The binder covers a patch of loops, short strands and helix edges on its target, a DUF1697 domain-containing protein. All structures and binding effects described here come from computation, not from experiments.

The target sequence is: MEHIILLRGVTPNGKNAIPKMSYLVDILTEAGFQQVRTYIQSGNIILESNLSLEEIREQVHTLIKEKIGADLKIIIKNKDIFKNIVQENPFGEHYLYDRVHVIFYQEPIQSLPLEKLKIDYGEEEICVGNHCLYLYLPRTAKQKKLNTNYLEKLFNVDLTMRKLNVVEKLLSK

The starting design, a 71-residue minibinder, is: QNELFREFQRFLKRATPKNARSARQEAQSFIRQARRELREARKSGDKKKAAQYEQVAKLMFLEAYKFFASQ

This is the structural model for those sequences.
């Protein structure tokens, strides 16, 4: 079964940097994961495994911490869920595609306290998807409030964000 | 009486799994329209209309979530 793994909190430098993505591929392959590949420096991993999602999350987190030293939270979903996320984008022709973002979380959507969201974020918009939250973040927004920091505090849940076009390119890898 | 909300409810009754992407886009359009009415009411100082559309936008958001999460 093919999975996509999103590393939360990768930085370009410092403790939570991943200096070589090829080394990340090597340590995961040595651990028995199949067809391991990465996309861009933000920490997007594609692999095959028959382990449970929880087992994969635990092993990947441990390997990265022990072999690389970074302490990164892991969000993992089957590749088919990412396909649905791209197909179910609620922001149509009146939106700039490159300004659509996806918020990922590991918890079930029913456990997120969505009632805490504000009704109006000005030019910024949020829409609940089946597997994610979609954000529209136009560069011209006068108030810039919707981000992972704000939503993590609001929901008390670890989140990560990717641009929708990055998610789309992950599906082609 | 909120006609936009009644239109939204009729729309949701007709939505099917085959039309999920377009239905989600249309649901977002309804929510955007309710939010636009809310902003206009606040600018004009119409507190009753603002309270009405604040509730409408909130209910639309929650109903859309419940509908699409059940798919």
């Amino acid at each position: 079964m093919e999975h996509i793994i999103l590393l939360r909190g990768v930085t370009p430098n410092g403790k939570n940097a991943i200096p070589k993505m090829s080394y990340l591929v090597d340590i995961l392959t040595e651990a028995g994961f199949q067809q391991v590949r990465t996309y861009i420096q933000s920490g997007n991993i594609i692999l095959e495994s028959n382990l449970s999602l929880e087992e994969i999350r635990e092993q990947v987190h441990t390997l990265i911490k022990e072999k690389i030293g970074a302490d990164l939270k892991i969000i993992i979903k089957n590749k088919d869920i990412f396909k649905n996320i791209v197909q179910e984008n609620p922001f149509g022709e009146h939106y700039l595609y490159d300004r659509v973002h996806v918020i990922f979380y590991q918890e079930p959507i029913q456990s997120l306290p969505l009632e805490k969201l504000k009704i109006d974020y000005g030019e910024e918009e949020i829409c609940v998807g089946n597997h994610c939250l979609y954000l529209y973040l136009p560069r011209t927004a006068k108030q810039k409030k919707l981000n992972t920091n704000y939503l993590e505090k609001l929901f008390n849940v670890d989140l990560t964000m990717r641009k929708l076009n990055v998610v789309e390119k992950l599906l082609s890898k | 009486q909120n006609e936009l909300f009644r239109e939204f409810q009729r729309f949701l009754k007709r939505a099917t799994p085959k039309n999920a992407r377009s239905a989600r886009q249309e649901a977002q359009s309804f929510i955007r329209q309710a939010r636009r009415e809310l902003r206009e009411a606040r600018k004009s100082g119409d507190k009753k209309k603002a309270a009405q559309y604040e509730q409408v936008a909130k209910l639309m958001f929650l109903e859309a979530y419940k509908f699409f999460a059940s798919q």

The binder faces the target with its second and third helices. Each trial mutates the template, meaning the best design so far. Mutated residues always belong to the binder, and the partners they touch belong to the target.

Does Q25S+R35E strengthen, weaken or preserve binding, given that Gln25 rests on Pro90 and hydrogen-bonds to the Asn89 backbone, while Arg35 bonds to the Ile119 backbone? It weakens it, by this estimate. No reliable pose emerges. Serine may be too short, and glutamate cannot donate arginine's hydrogen bond, but their effects are not separated.

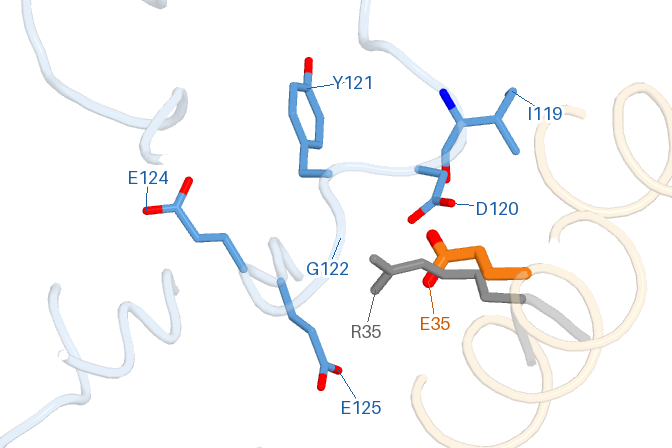
R35E is shown near target Ile119, Asp120 and Glu125, with the old side chain gray, the new one orange and target residues blue. Only one of the repeated predictions is pictured each time, with dashes for its possible hydrogen bonds; only those that persist from model to model count as bonds in the text.

How does F61Y compare with the template, whose Phe61 in helix 3 lies against Leu117 and Val128? Its predicted affinity falls short. The binder's placement becomes uncertain, perhaps because a hydroxyl suits this greasy patch poorly.

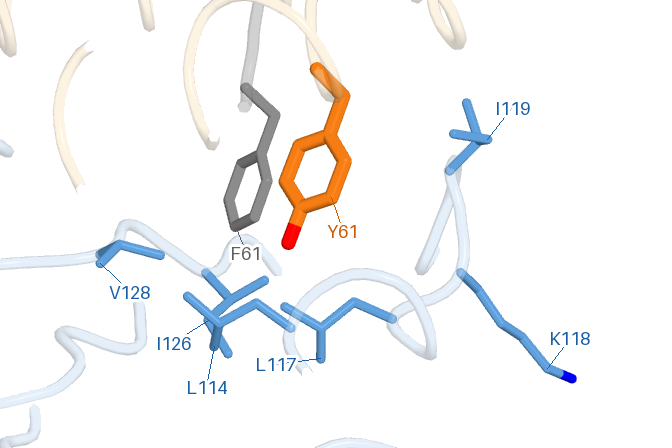
F61Y is shown with target Leu117, Ile119 and Val128.

Is K58I, at a helix 3 lysine that leans on Ile119, harmful or helpful? Harmful, the prediction suggests. There is no dependable pose, though branched isoleucine may lack the reach of lysine's flexible chain.

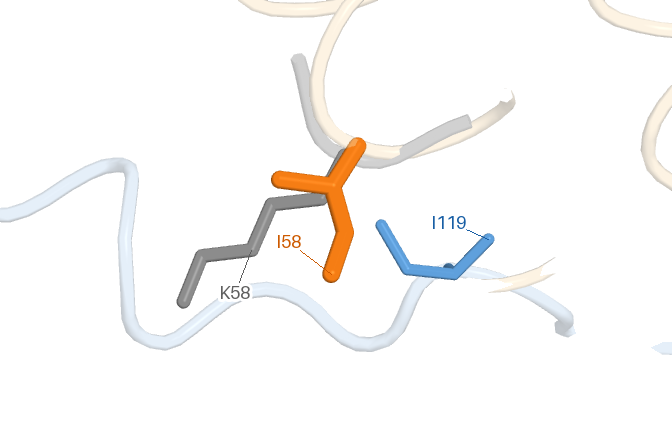
K58I appears beside target Ile119.

Is there any binding benefit from R35E+F61Y, which alters the partners of the Ile119 backbone and of Leu117 and Val128? None, as it is a predicted liability. The binder cannot be placed with confidence. F61Y already loses alone, so glutamate's share is unknown.

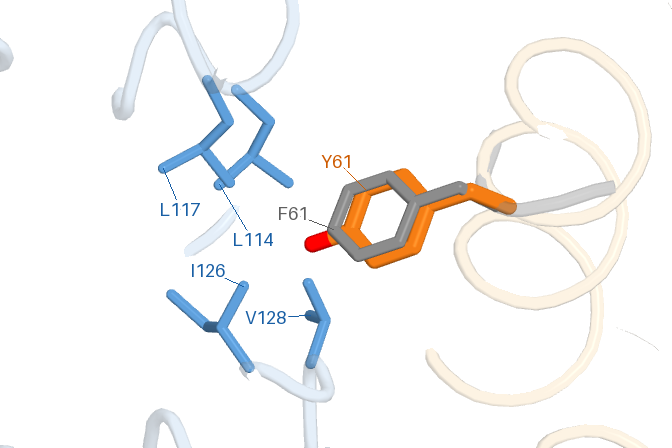
F61Y is laid onto the earlier design's pose near target Leu117 and Val128.

Would you expect R42M, at a helix 2 arginine that only grazes Asp120, to strengthen, weaken or preserve binding? It weakens it, as computed. No trustworthy pose results. So faint a contact explains little, although longer-range attraction to the aspartate might matter.

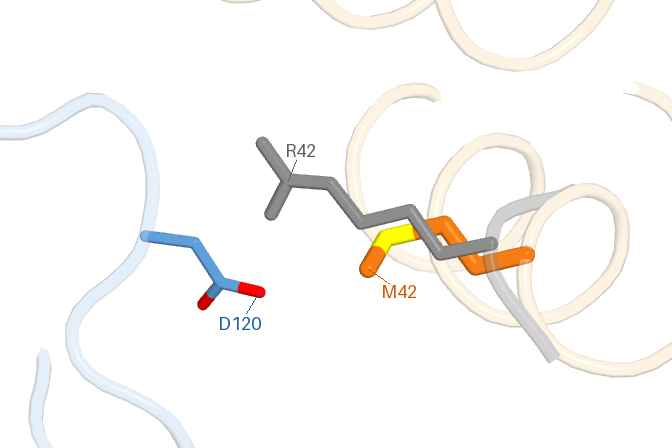
R42M appears beside target Asp120.

Where does Q28K+K58V stand against the template, in which Gln28 touches Phe91 and Cys127 and hydrogen-bonds to Glu125, while Lys58 meets Ile119? It trails in predicted affinity. The pose is unresolved, and either mutation could disturb the packing.

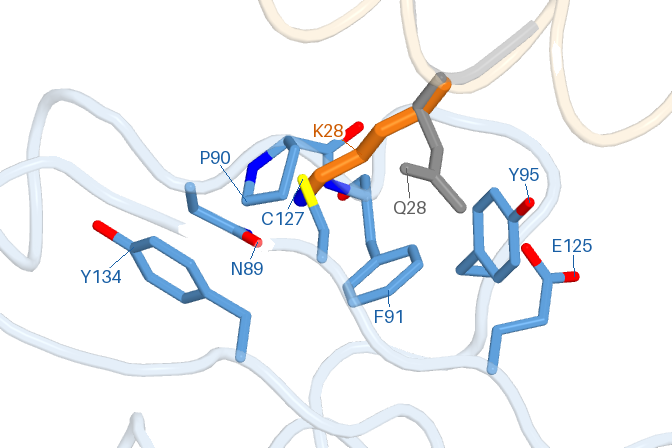
Q28K is laid onto the earlier design's pose near target Phe91, Glu125 and Cys127.

Does K66Q+A69R harm or help, when Lys66 in helix 3 has no lasting partner and Ala69 just brushes Asn130? It is predicted to help, and both mutations join the template. Gln66 has no lasting partner either, and Arg69 skims Gln110 and Asn130, so the contacts leave the gain unexplained.

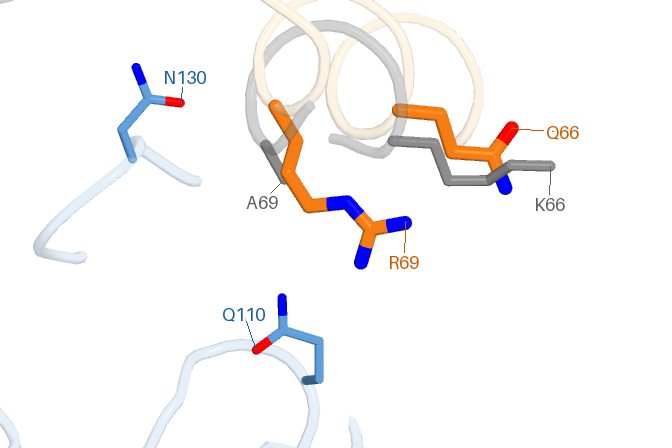
K66Q+A69R is shown with target Gln110 and Asn130.

Does binding gain anything from R21K+F61M, where Arg21 lightly touches Gln87 and Asn89, and Phe61 sits against Leu117 and Val128? Yes, there is a predicted benefit, and both are kept. Lys21 brushes Gln87, while Met61 grazes Ile119 and Ile126. Elsewhere, binder Arg35 gains a salt bridge to Glu125, binder Arg24 loses Pro90 and Asn130, and binder Tyr65 loses Leu114. Flexible methionine may let the helices settle differently, but neither mutation is tested alone.

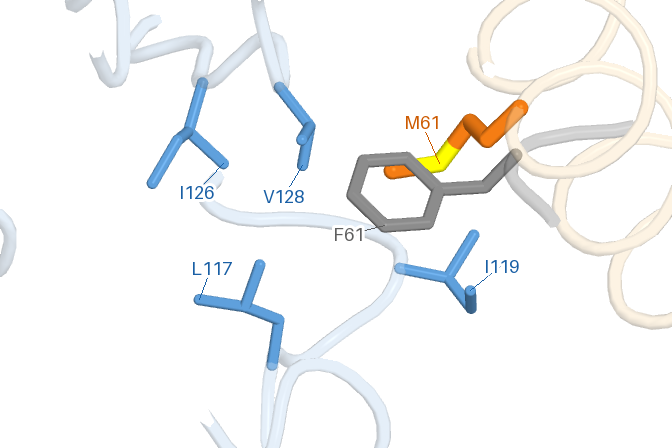
F61M is shown among target Leu117, Ile119, Ile126 and Val128.

What is your estimate for S29L, at a helix 2 serine with no stable contact: stronger, weaker or unchanged binding? Much stronger, by this prediction, and it enters the template. Leu29 nestles against His94 and Tyr95, probably burying nonpolar ring surface that serine cannot cover. Binder Arg35 and Arg39 add packing with Asp120 and Gly122 respectively, while binder Tyr65 leaves Ile109.

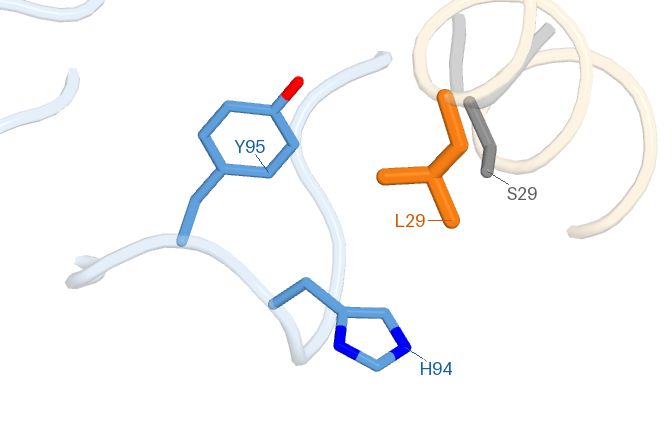
S29L appears beside target His94 and Tyr95.

How does R24K+E54Q compare with the template, where Arg24 now lies against Glu88 in a salt bridge and Glu54 grazes Ile119? It falls short in modelled affinity. Lys24 rests on Pro90 instead, and Gln54 still only grazes Ile119. The lost salt bridge is a plausible cause, though E54Q may contribute.

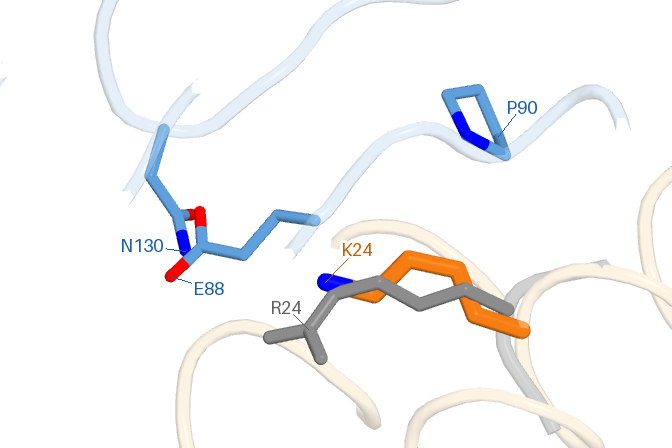
R24K is shown with target Glu88, Pro90 and Asn130.

Is K18E, at a loop lysine that makes no persistent contact, harmful or helpful? Neither, according to the prediction, so the template keeps its lysine. Glu18 also finds no partner, which probably explains why the charge reversal matters little.

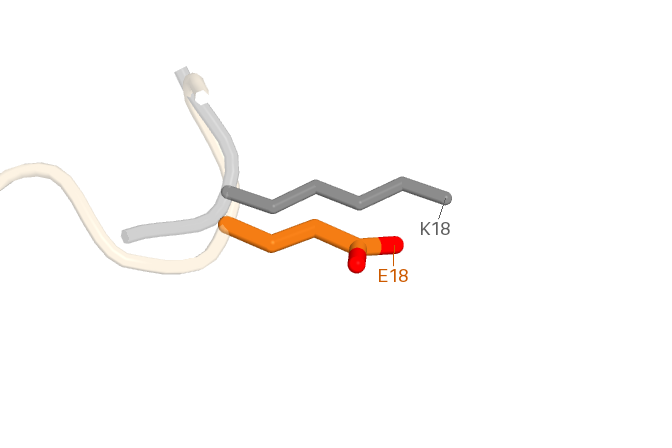
K18E is shown with no target residue close enough to draw.

Is there any benefit from L29S+M61F, given that Leu29 covers His94 and Tyr95 and Met61 brushes Ile119? None, for it is a large predicted liability. Ser29 lets go of both rings, while Phe61 regains Leu117 and Val128 and binder Tyr65 regains Leu114. Given the effect of S29L alone, removing leucine probably accounts for much of the loss.

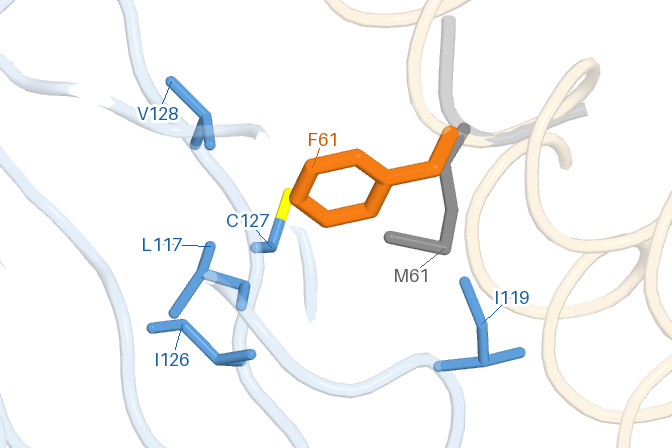
M61F is shown with target Leu117, Ile119 and Val128.

Does R39N+F68M strengthen, weaken or preserve binding, when Arg39 holds Asp120 by a salt bridge and the Gly122 backbone by a hydrogen bond, and Phe68 skims Asn130? It weakens it greatly, by this estimate. Asn39 hardly reaches Asp120, and binder Arg35 loses its packing there. Met68 meets Pro90 and Cys127 and bonds through its backbone to Asn130, and binder Met61 settles on Ile119. These additions seemingly cannot replace the arginine's grip.

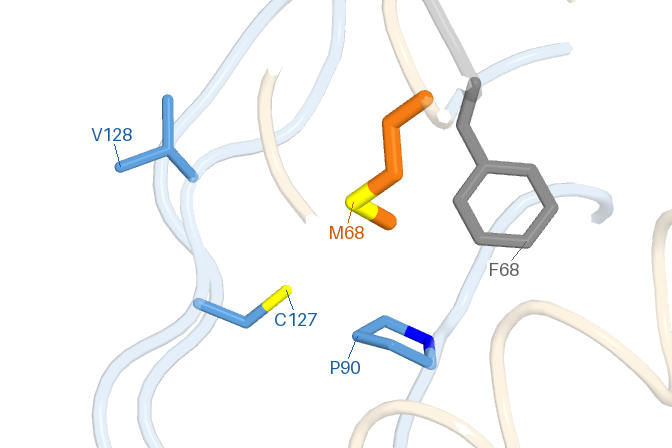
F68M is shown with target Pro90, Cys127 and Val128.

How does R24K+R35N measure up to the template, whose Arg24 pairs with Glu88 and whose Arg35 engages Asp120 and the Ile119 backbone? Its predicted affinity is lower. Lys24 keeps the salt bridge but not the packing, Asn35 retains both contacts, and binder Glu54 and Tyr65 gain packing with Ile119 and Ile109 respectively. The contacts offer no clear explanation.

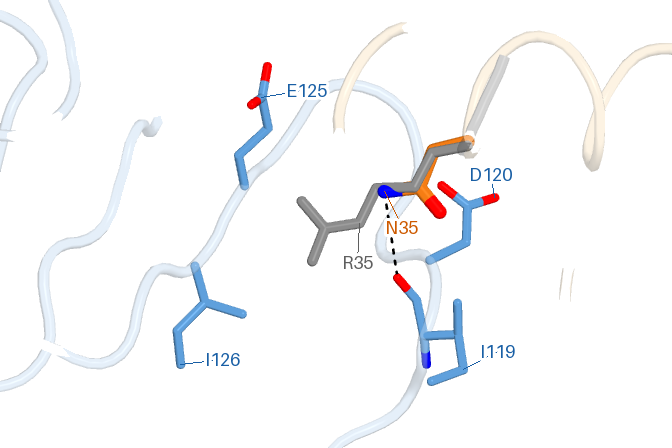
R35N is shown with target Ile119, Asp120 and Glu125.

Does R24K+R32Y help or harm, given Arg24's pairing with Glu88 and an Arg32 that rests on Tyr95, hydrogen-bonds to it and forms a salt bridge with Glu125? It is predicted to do great harm. No convincing pose remains. Tyrosine cannot supply that salt bridge, and the other R24K variants lose less, which suggests a cost at position 32 without isolating it.

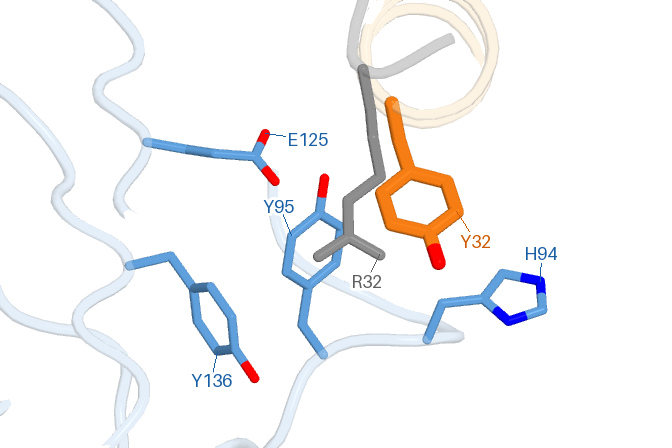
R32Y is shown with target His94, Tyr95, Glu125 and Tyr136.

Does binding benefit from Q28E+L29R, where Gln28 touches Pro90 and Phe91 and hydrogen-bonds to Glu125, and Leu29 lies on His94 and Tyr95? No, it is a computed liability. The binder shifts, with Glu28 meeting Cys127 and Val128 and bonding to the latter's backbone, and Arg29 finding no stable partner. Binder Lys21 picks up Asn130 and binder Arg35 the Lys118 backbone, but binder Arg24 loses Glu88 and binder Gln25 its bond to Asn89. Repulsion from target Glu125 and the missing leucine could both contribute.

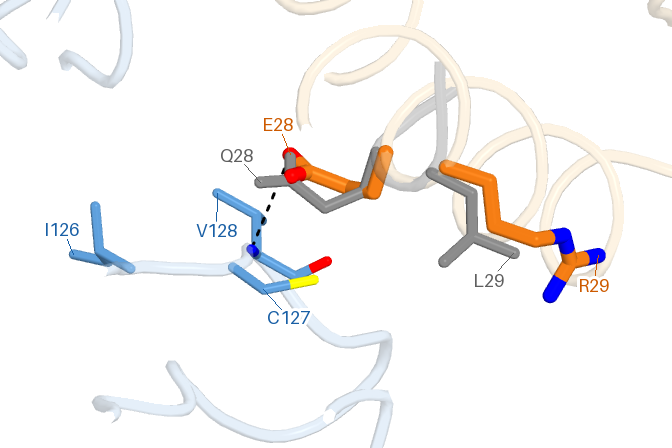
Q28E+L29R is shown near target Ile126, Cys127 and Val128, with the old binder laid onto the new pose.

The best design overall carries R21K+S29L+F61M+K66Q+A69R. It has a confidently modelled interface and is predicted to bind far better than the start.

Its sequence is: QNELFREFQRFLKRATPKNAKSARQEAQLFIRQARRELREARKSGDKKKAAQYEQVAKLMMLEAYQFFRSQ

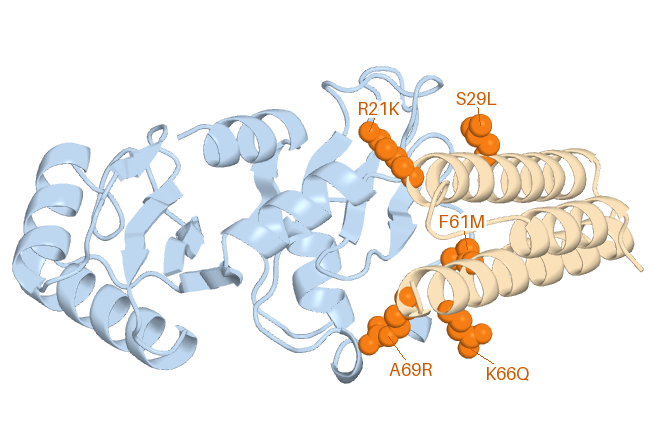
The whole final complex shows the target pale blue, the binder pale orange and the side chains that differ from the start as orange spheres.

The predictions favor an interface carried by the binder's helix 2. The clearest preference is a hydrophobic leucine at position 29, against target His94 and Tyr95. Around it, they favor arginines at 24, 32 and 39, paired with target Glu88, Glu125 and Asp120, another arginine at 35, and hydrogen-bonding glutamines at 25 and 28, although this evidence comes from paired mutations. On helix 3, binder Lys58 and Tyr65 cover target Ile119 and Val128, and methionine is accommodated at 61.

The predictions disfavor tyrosine at 61, isoleucine at 58 and methionine at 42. They also count against variants that put polar residues at 29, bring glutamate to 28 or 35 near the target's acidic residues, or give up the interface arginines, even when new contacts appear elsewhere.